Engineer: The target is a DUF6438 domain-containing protein from Acinetobacter, or possibly one domain of it: MSYPDQNRIVEETISYSTSRCFGACPVYSVTIQPSGAVHFNGERFTKVVGEQDIIVSPGIYKKLSSQLSRYKPAPGKVENNYNCVNKATDHQTVSFVWTDKSGVETKLDHYMGCMNSSDKSFNQFIEQLPEMLGINDLIR

The starting design is an 84-residue minibinder: MLSEKELRKKVKEIIKIVVKKLKKAFKEDEDMIINEDYMIDEVEEFMDENLSEDEAKILKKELLKNAKLFNKIFIKEFLKALKQ

Where do they meet?

Analyst: The structures and outcomes here are all computed, and none is measured. The site centers on an exposed target strand, E51 to V56, followed by S57 in a loop and a helix beginning at P58.

A binder loop runs alongside, with I34 making a backbone hydrogen bond to target I55 and I33 resting against target V56 and G134. F26 from the binder's first helix and I75 and F78 from its third gather around target I55, while binder N71 hydrogen-bonds to the backbone of target D53.

Engineer: How does F26S, in the first helix, fare?

Analyst: It scores below the starting design, which remains the incumbent, meaning the best so far. The phenylalanine covers target I55 through P58, and serine is probably too small and polar to replace it. The mutant cannot be placed reliably on the target, so its contacts are unknown.

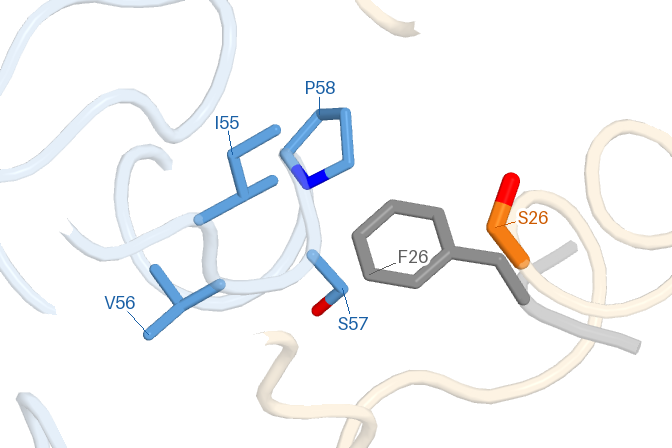
F26S beside target I55, V56, S57 and P58, with the old side chain gray, the new one orange and target residues blue. These views use one predicted model apiece and draw its polar contacts as dashes; only those that persist from model to model count as bonds in the text.

Engineer: What about F26Y, I33A and I75L together?

Analyst: That mutant scores far below the incumbent, and its binding mode is uncertain. It adds a hydroxyl to the ring over target I55, trims the side chain against target V56 and moves a branch beside target D53. Any of these could spoil the fit.

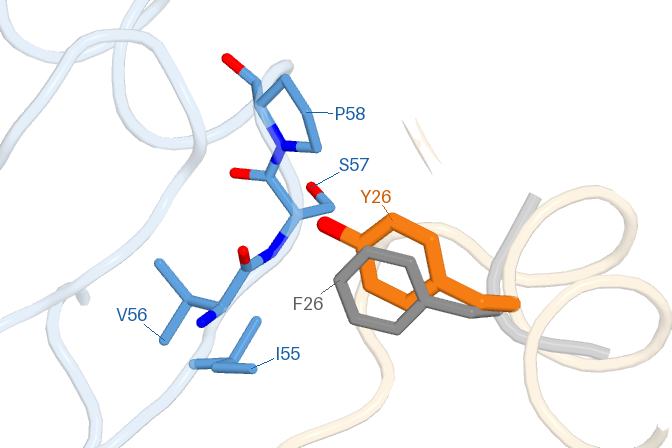
F26Y near target I55 to P58, with the mutant laid onto the earlier design's pose.

Engineer: And D31Y, in the loop?

Analyst: It scores above the incumbent and takes its place. The aspartate has no stable partner, whereas tyrosine lies against target G59 and I60. Glycine has no side chain, so it plausibly leaves a flat patch that suits a ring. Binder D29 and M32 also gain backbone hydrogen bonds to target S57, and binder I33 reaches target I60, suggesting that the whole loop settles closer.

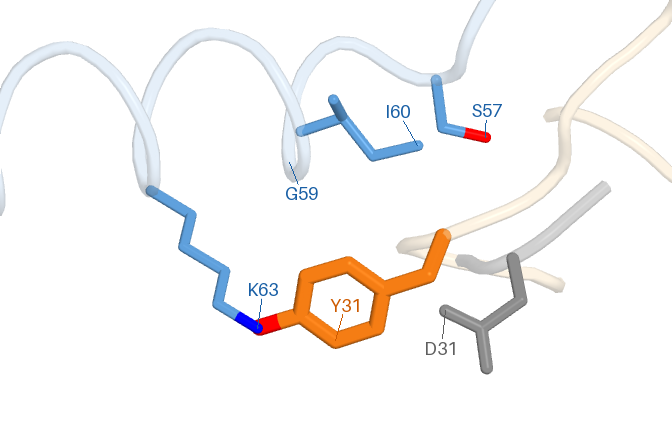
D31Y with target S57, G59, I60 and K63.

Engineer: With Y31 in place, what does E36L do in the second helix?

Analyst: It scores far below the incumbent. The glutamate only grazes target Q52, and the mutant has no dependable placement. So marginal a contact does not explain so large a drop.

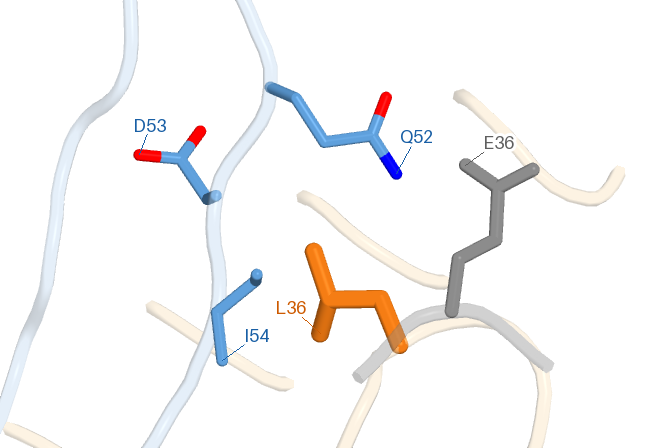
E36L beside target Q52, D53 and I54.

Engineer: How about L79D, in the third helix?

Analyst: This also scores far below the incumbent. The leucine leans on target I55, and a short, charged side chain would likely be costly to bury against that hydrocarbon. The mutant's own interface is too uncertain to describe.

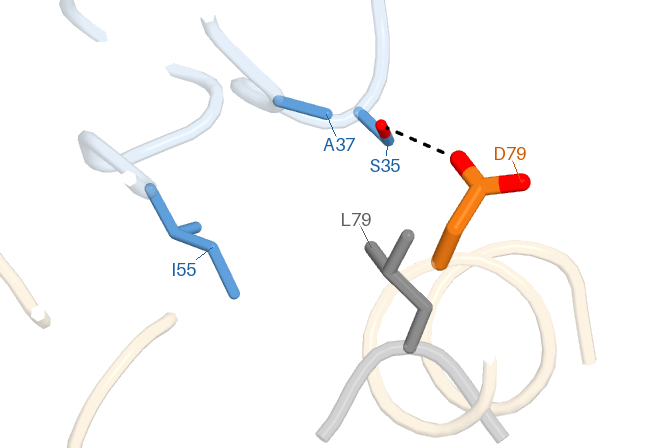
L79D with target S35, A37 and I55.

Engineer: What happens with E30K, a charge reversal in the loop?

Analyst: It scores about level with the incumbent and is not kept. The glutamate skims target S57, G59 and I60. Lysine settles against target G59, and binder Y31 reaches target K63, without a net benefit. The sign of the charge seems to matter little here.

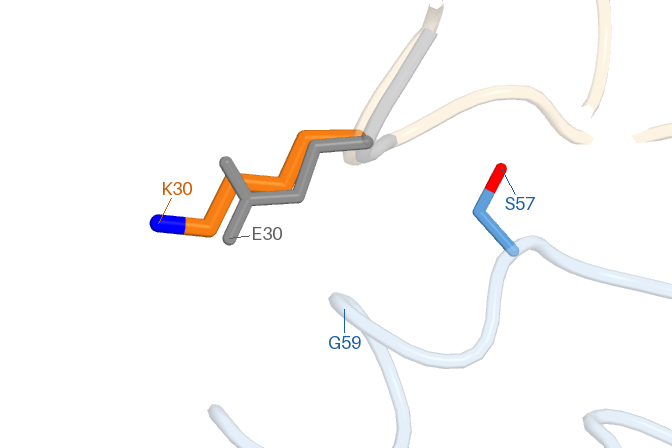
E30K near target S57 and G59.

Engineer: And F78M, in the third helix?

Analyst: The mutant scores far above the incumbent and replaces it. Both side chains contact target I55, but flexible methionine may fit around it more easily than a rigid ring, letting neighbors adjust. Binder F26 gives up target P58 and gains a backbone hydrogen bond to target S57, while binder Y31 adds contact with target K63.

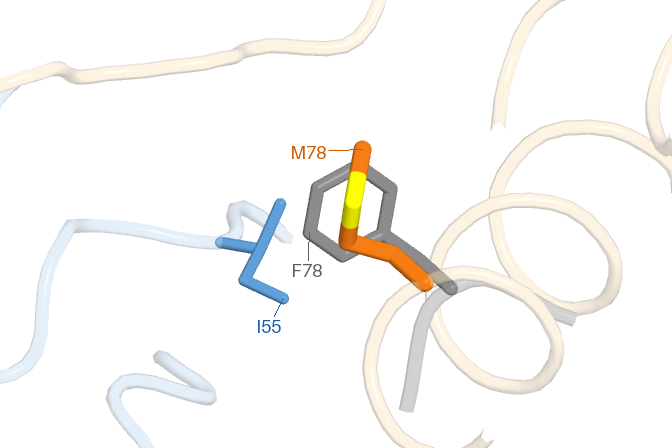
F78M beside target I55.

Engineer: Carrying Y31 and M78, how does the loop substitution D29T do?

Analyst: It scores below the incumbent. The aspartate's backbone hydrogen bond to target S57 fades to a glancing contact. Binder E30 and Y31 pick up bonds to that serine, but binder F26 loses its own, and E30 loses its backbone pairing with target G59. Threonine branches close to the backbone and may favor a less suitable turn.

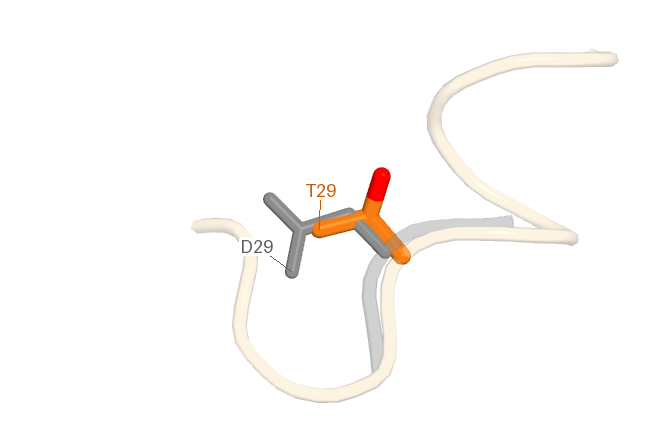
D29T, with no target residue close enough to be drawn.

Engineer: What of I33V, I34L and E36D, spanning the loop and second helix?

Analyst: Together they score far below the incumbent. Valine keeps target V56 and G134 but no longer reaches I60. Binder L34 preserves the backbone bond to target I55, and D36 stays peripheral. Binder F26 trades its bond to target S57 for contact with P58, and binder M78 leaves target I55. The shorter reach at 33 may contribute, but no substitution is isolated.

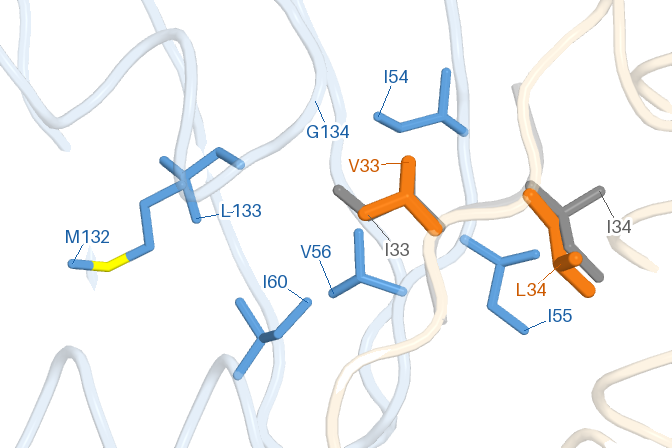
I33V and I34L with target I54 to V56, I60 and M132 to G134.

Engineer: And I33L, I34V and E36Q at the same positions?

Analyst: Again the mutant scores far below the incumbent. Leucine retains the partners of I33, and glutamine meets target Q52. Valine holds the backbone bond to target I55 but loses its packing there. The contact of binder M78 with target I55 and the bond from binder E30 to target G59 also go. Exact shape appears to matter beyond hydrophobicity, though the responsible position is unclear.

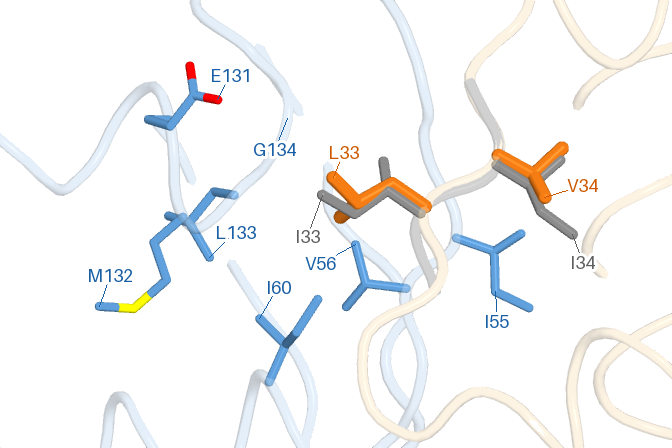
I33L and I34V with target I55, V56, I60 and E131 to G134.

Engineer: What does M32E do in the loop?

Analyst: It scores far below the incumbent. The methionine's backbone bonds to target S57, whereas glutamate merely brushes target I55. Binder F26 and D29 also lose their bonds to that serine, and binder E30 loses its bond to target G59. A side chain can matter even where the backbone makes the contacts, probably by holding the loop in shape.

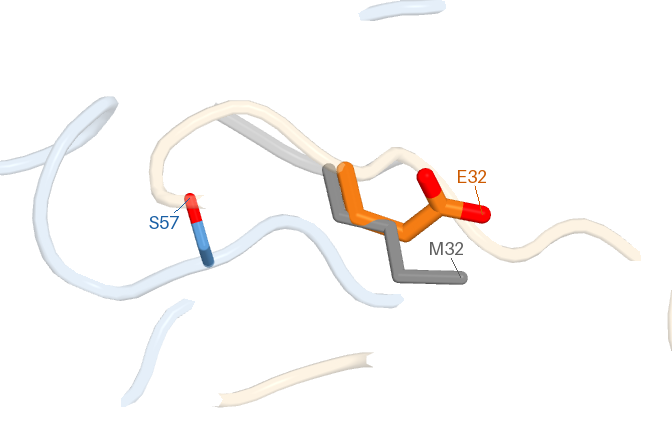
M32E beside target S57.

Engineer: How about I33N alone?

Analyst: That mutant scores far below the incumbent. Asparagine still meets target V56 and G134 but misses I60, and binder E30 and Y31 lose their respective bond and packing with target G59. The amide is similar in size to isoleucine, but this largely nonpolar patch probably offers little in return for the water it must shed.

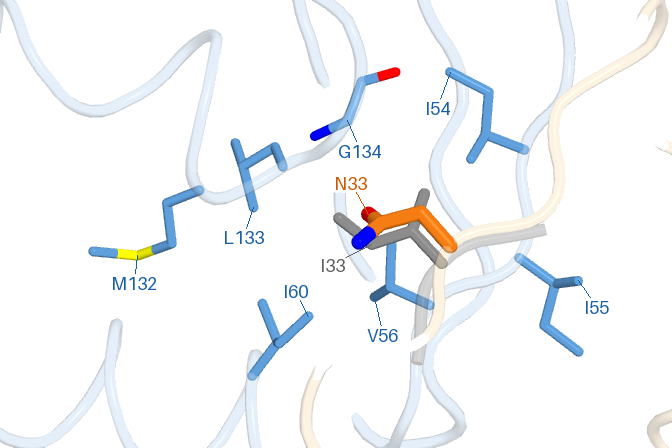
I33N with target I54 to V56, I60 and M132 to G134.

Engineer: What about Y31V in the loop, with K72H and L79Y in the third helix?

Analyst: The combination scores far below the incumbent, with no trustworthy docking arrangement. In the incumbent, Y31 spans target G59, I60 and K63, K72 grazes target D53, and L79 meets target I55. Losing the ring at 31 or crowding position 79 could each hurt, but their effects cannot be separated.

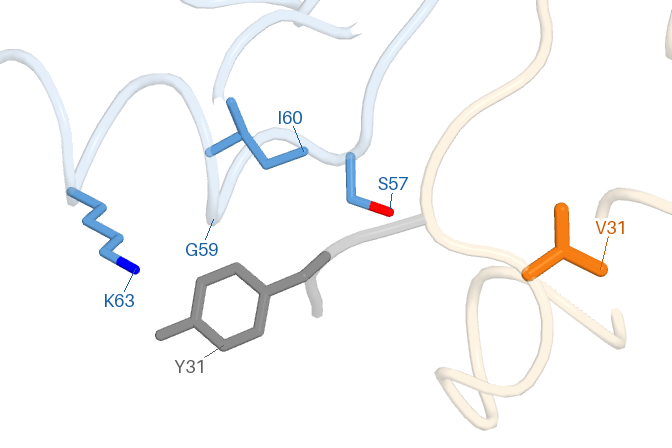
Y31V near target S57, G59, I60 and K63, with the mutant laid onto the earlier design's pose.

Engineer: And N35E, at the end of the loop?

Analyst: It scores below the incumbent. Both residues lie against target I54 and nothing else shifts, so the contacts leave the drop unexplained. Added charge beside a nonpolar side chain is one possible cost.

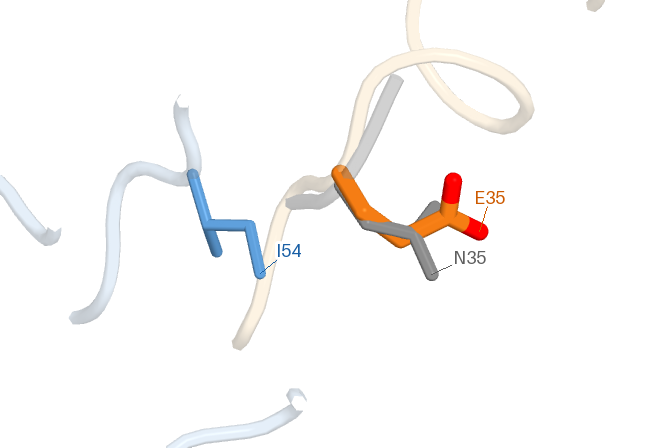
N35E beside target I54.

Engineer: How does I75M fare in the third helix?

Analyst: Methionine there scores far below the incumbent. It keeps target D53 and I54 but loses I55. Binder L79 gains target A37, yet F26 loses its bond to target S57, and binder E30 and Y31 lose their links to target G59. Isoleucine's compact branch may set the helix against the strand in a way that also supports the loop.

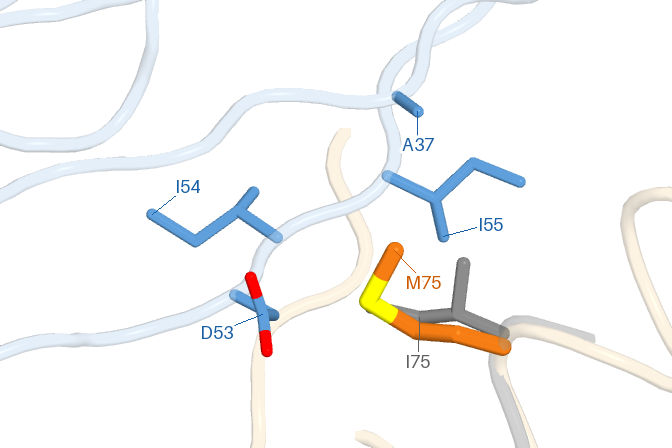
I75M with target A37, D53, I54 and I55.

Engineer: What about K12E, in the first helix?

Analyst: Mutant and incumbent score about the same, and the lysine stays. Neither residue has a lasting contact with the target, which probably explains why the charge reversal is tolerated.

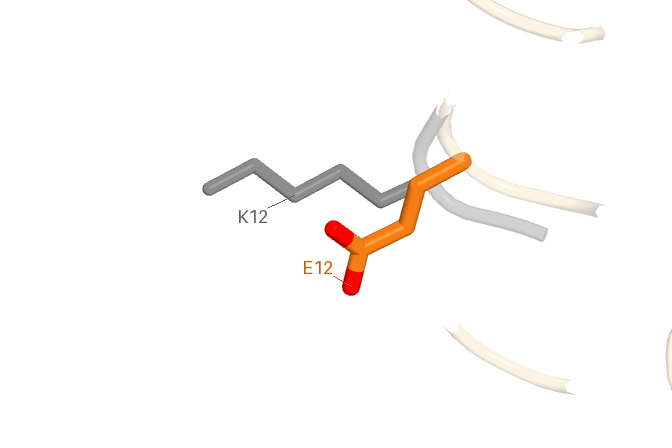
K12E, with no target residue near enough to show.

Engineer: And K23I in the first helix, with E36L and M39F in the second?

Analyst: This mutant scores above the incumbent and succeeds it. Leucine rests against target Q52, which glutamate only skims, while binder M78 loses contact with target I55. Positions 23 and 39 have no steady target contact before or after, so they may act through the binder's own packing. E36L alone scores far below an earlier incumbent, so its effect seems to depend on context, perhaps I23, F39 or M78. No single substitution can take the credit.

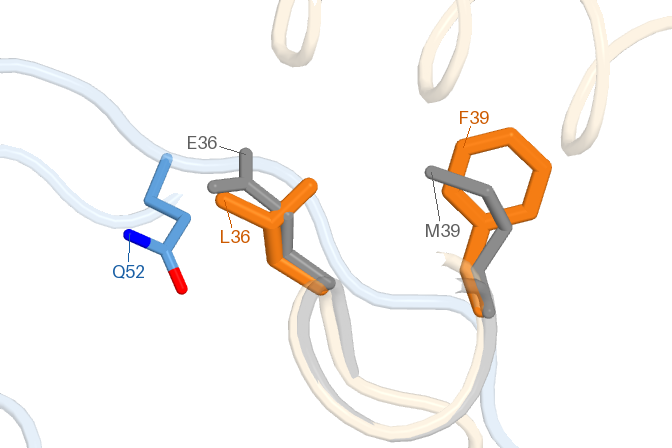
E36L and M39F with target Q52.

Engineer: Which design is best overall?

Analyst: That one, carrying K23I, D31Y, E36L, M39F and F78M. It scores far above the start, and its interface is predicted with confidence. Its sequence is: MLSEKELRKKVKEIIKIVVKKLIKAFKEDEYMIINLDYFIDEVEEFMDENLSEDEAKILKKELLKNAKLFNKIFIKEMLKALKQ

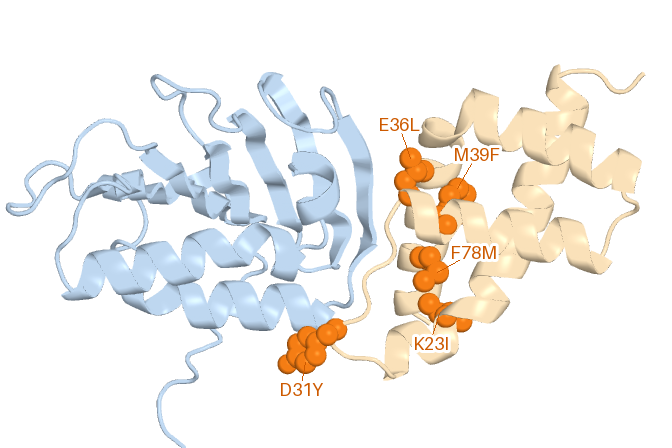
The final complex, with the target pale blue, the binder pale orange and side chains that differ from the start as orange spheres.

Engineer: So what does this target want from a binder?

Analyst: The predictions favor a closely fitted hydrophobic cluster around target I55, with phenylalanine at binder position 26, isoleucine at 34 and 75, and leucine at 79. Methionine is preferred to phenylalanine at 78, although its direct contact appears dispensable. They also favor tyrosine at 31 across target G59, I60 and K63, and isoleucine at 33 against target V56, I60 and G134.

Backbone hydrogen bonds align the modelled interface: binder I34 pairs with target I55, and binder F26, D29 and M32 engage target S57. At the edge, binder K68 and N71 bond to the backbones of target E51 and D53, respectively. Leucine at 36 is favored only in the company of I23, F39 and M78.

The predictions argue against small polar residues at 26 and 33, negative charge at 32, 35 and 79, threonine at 29 and methionine at 75. Charge reversals at 12 and 30 are tolerated, but around the central contacts even a swap between hydrophobic side chains can carry a large predicted cost.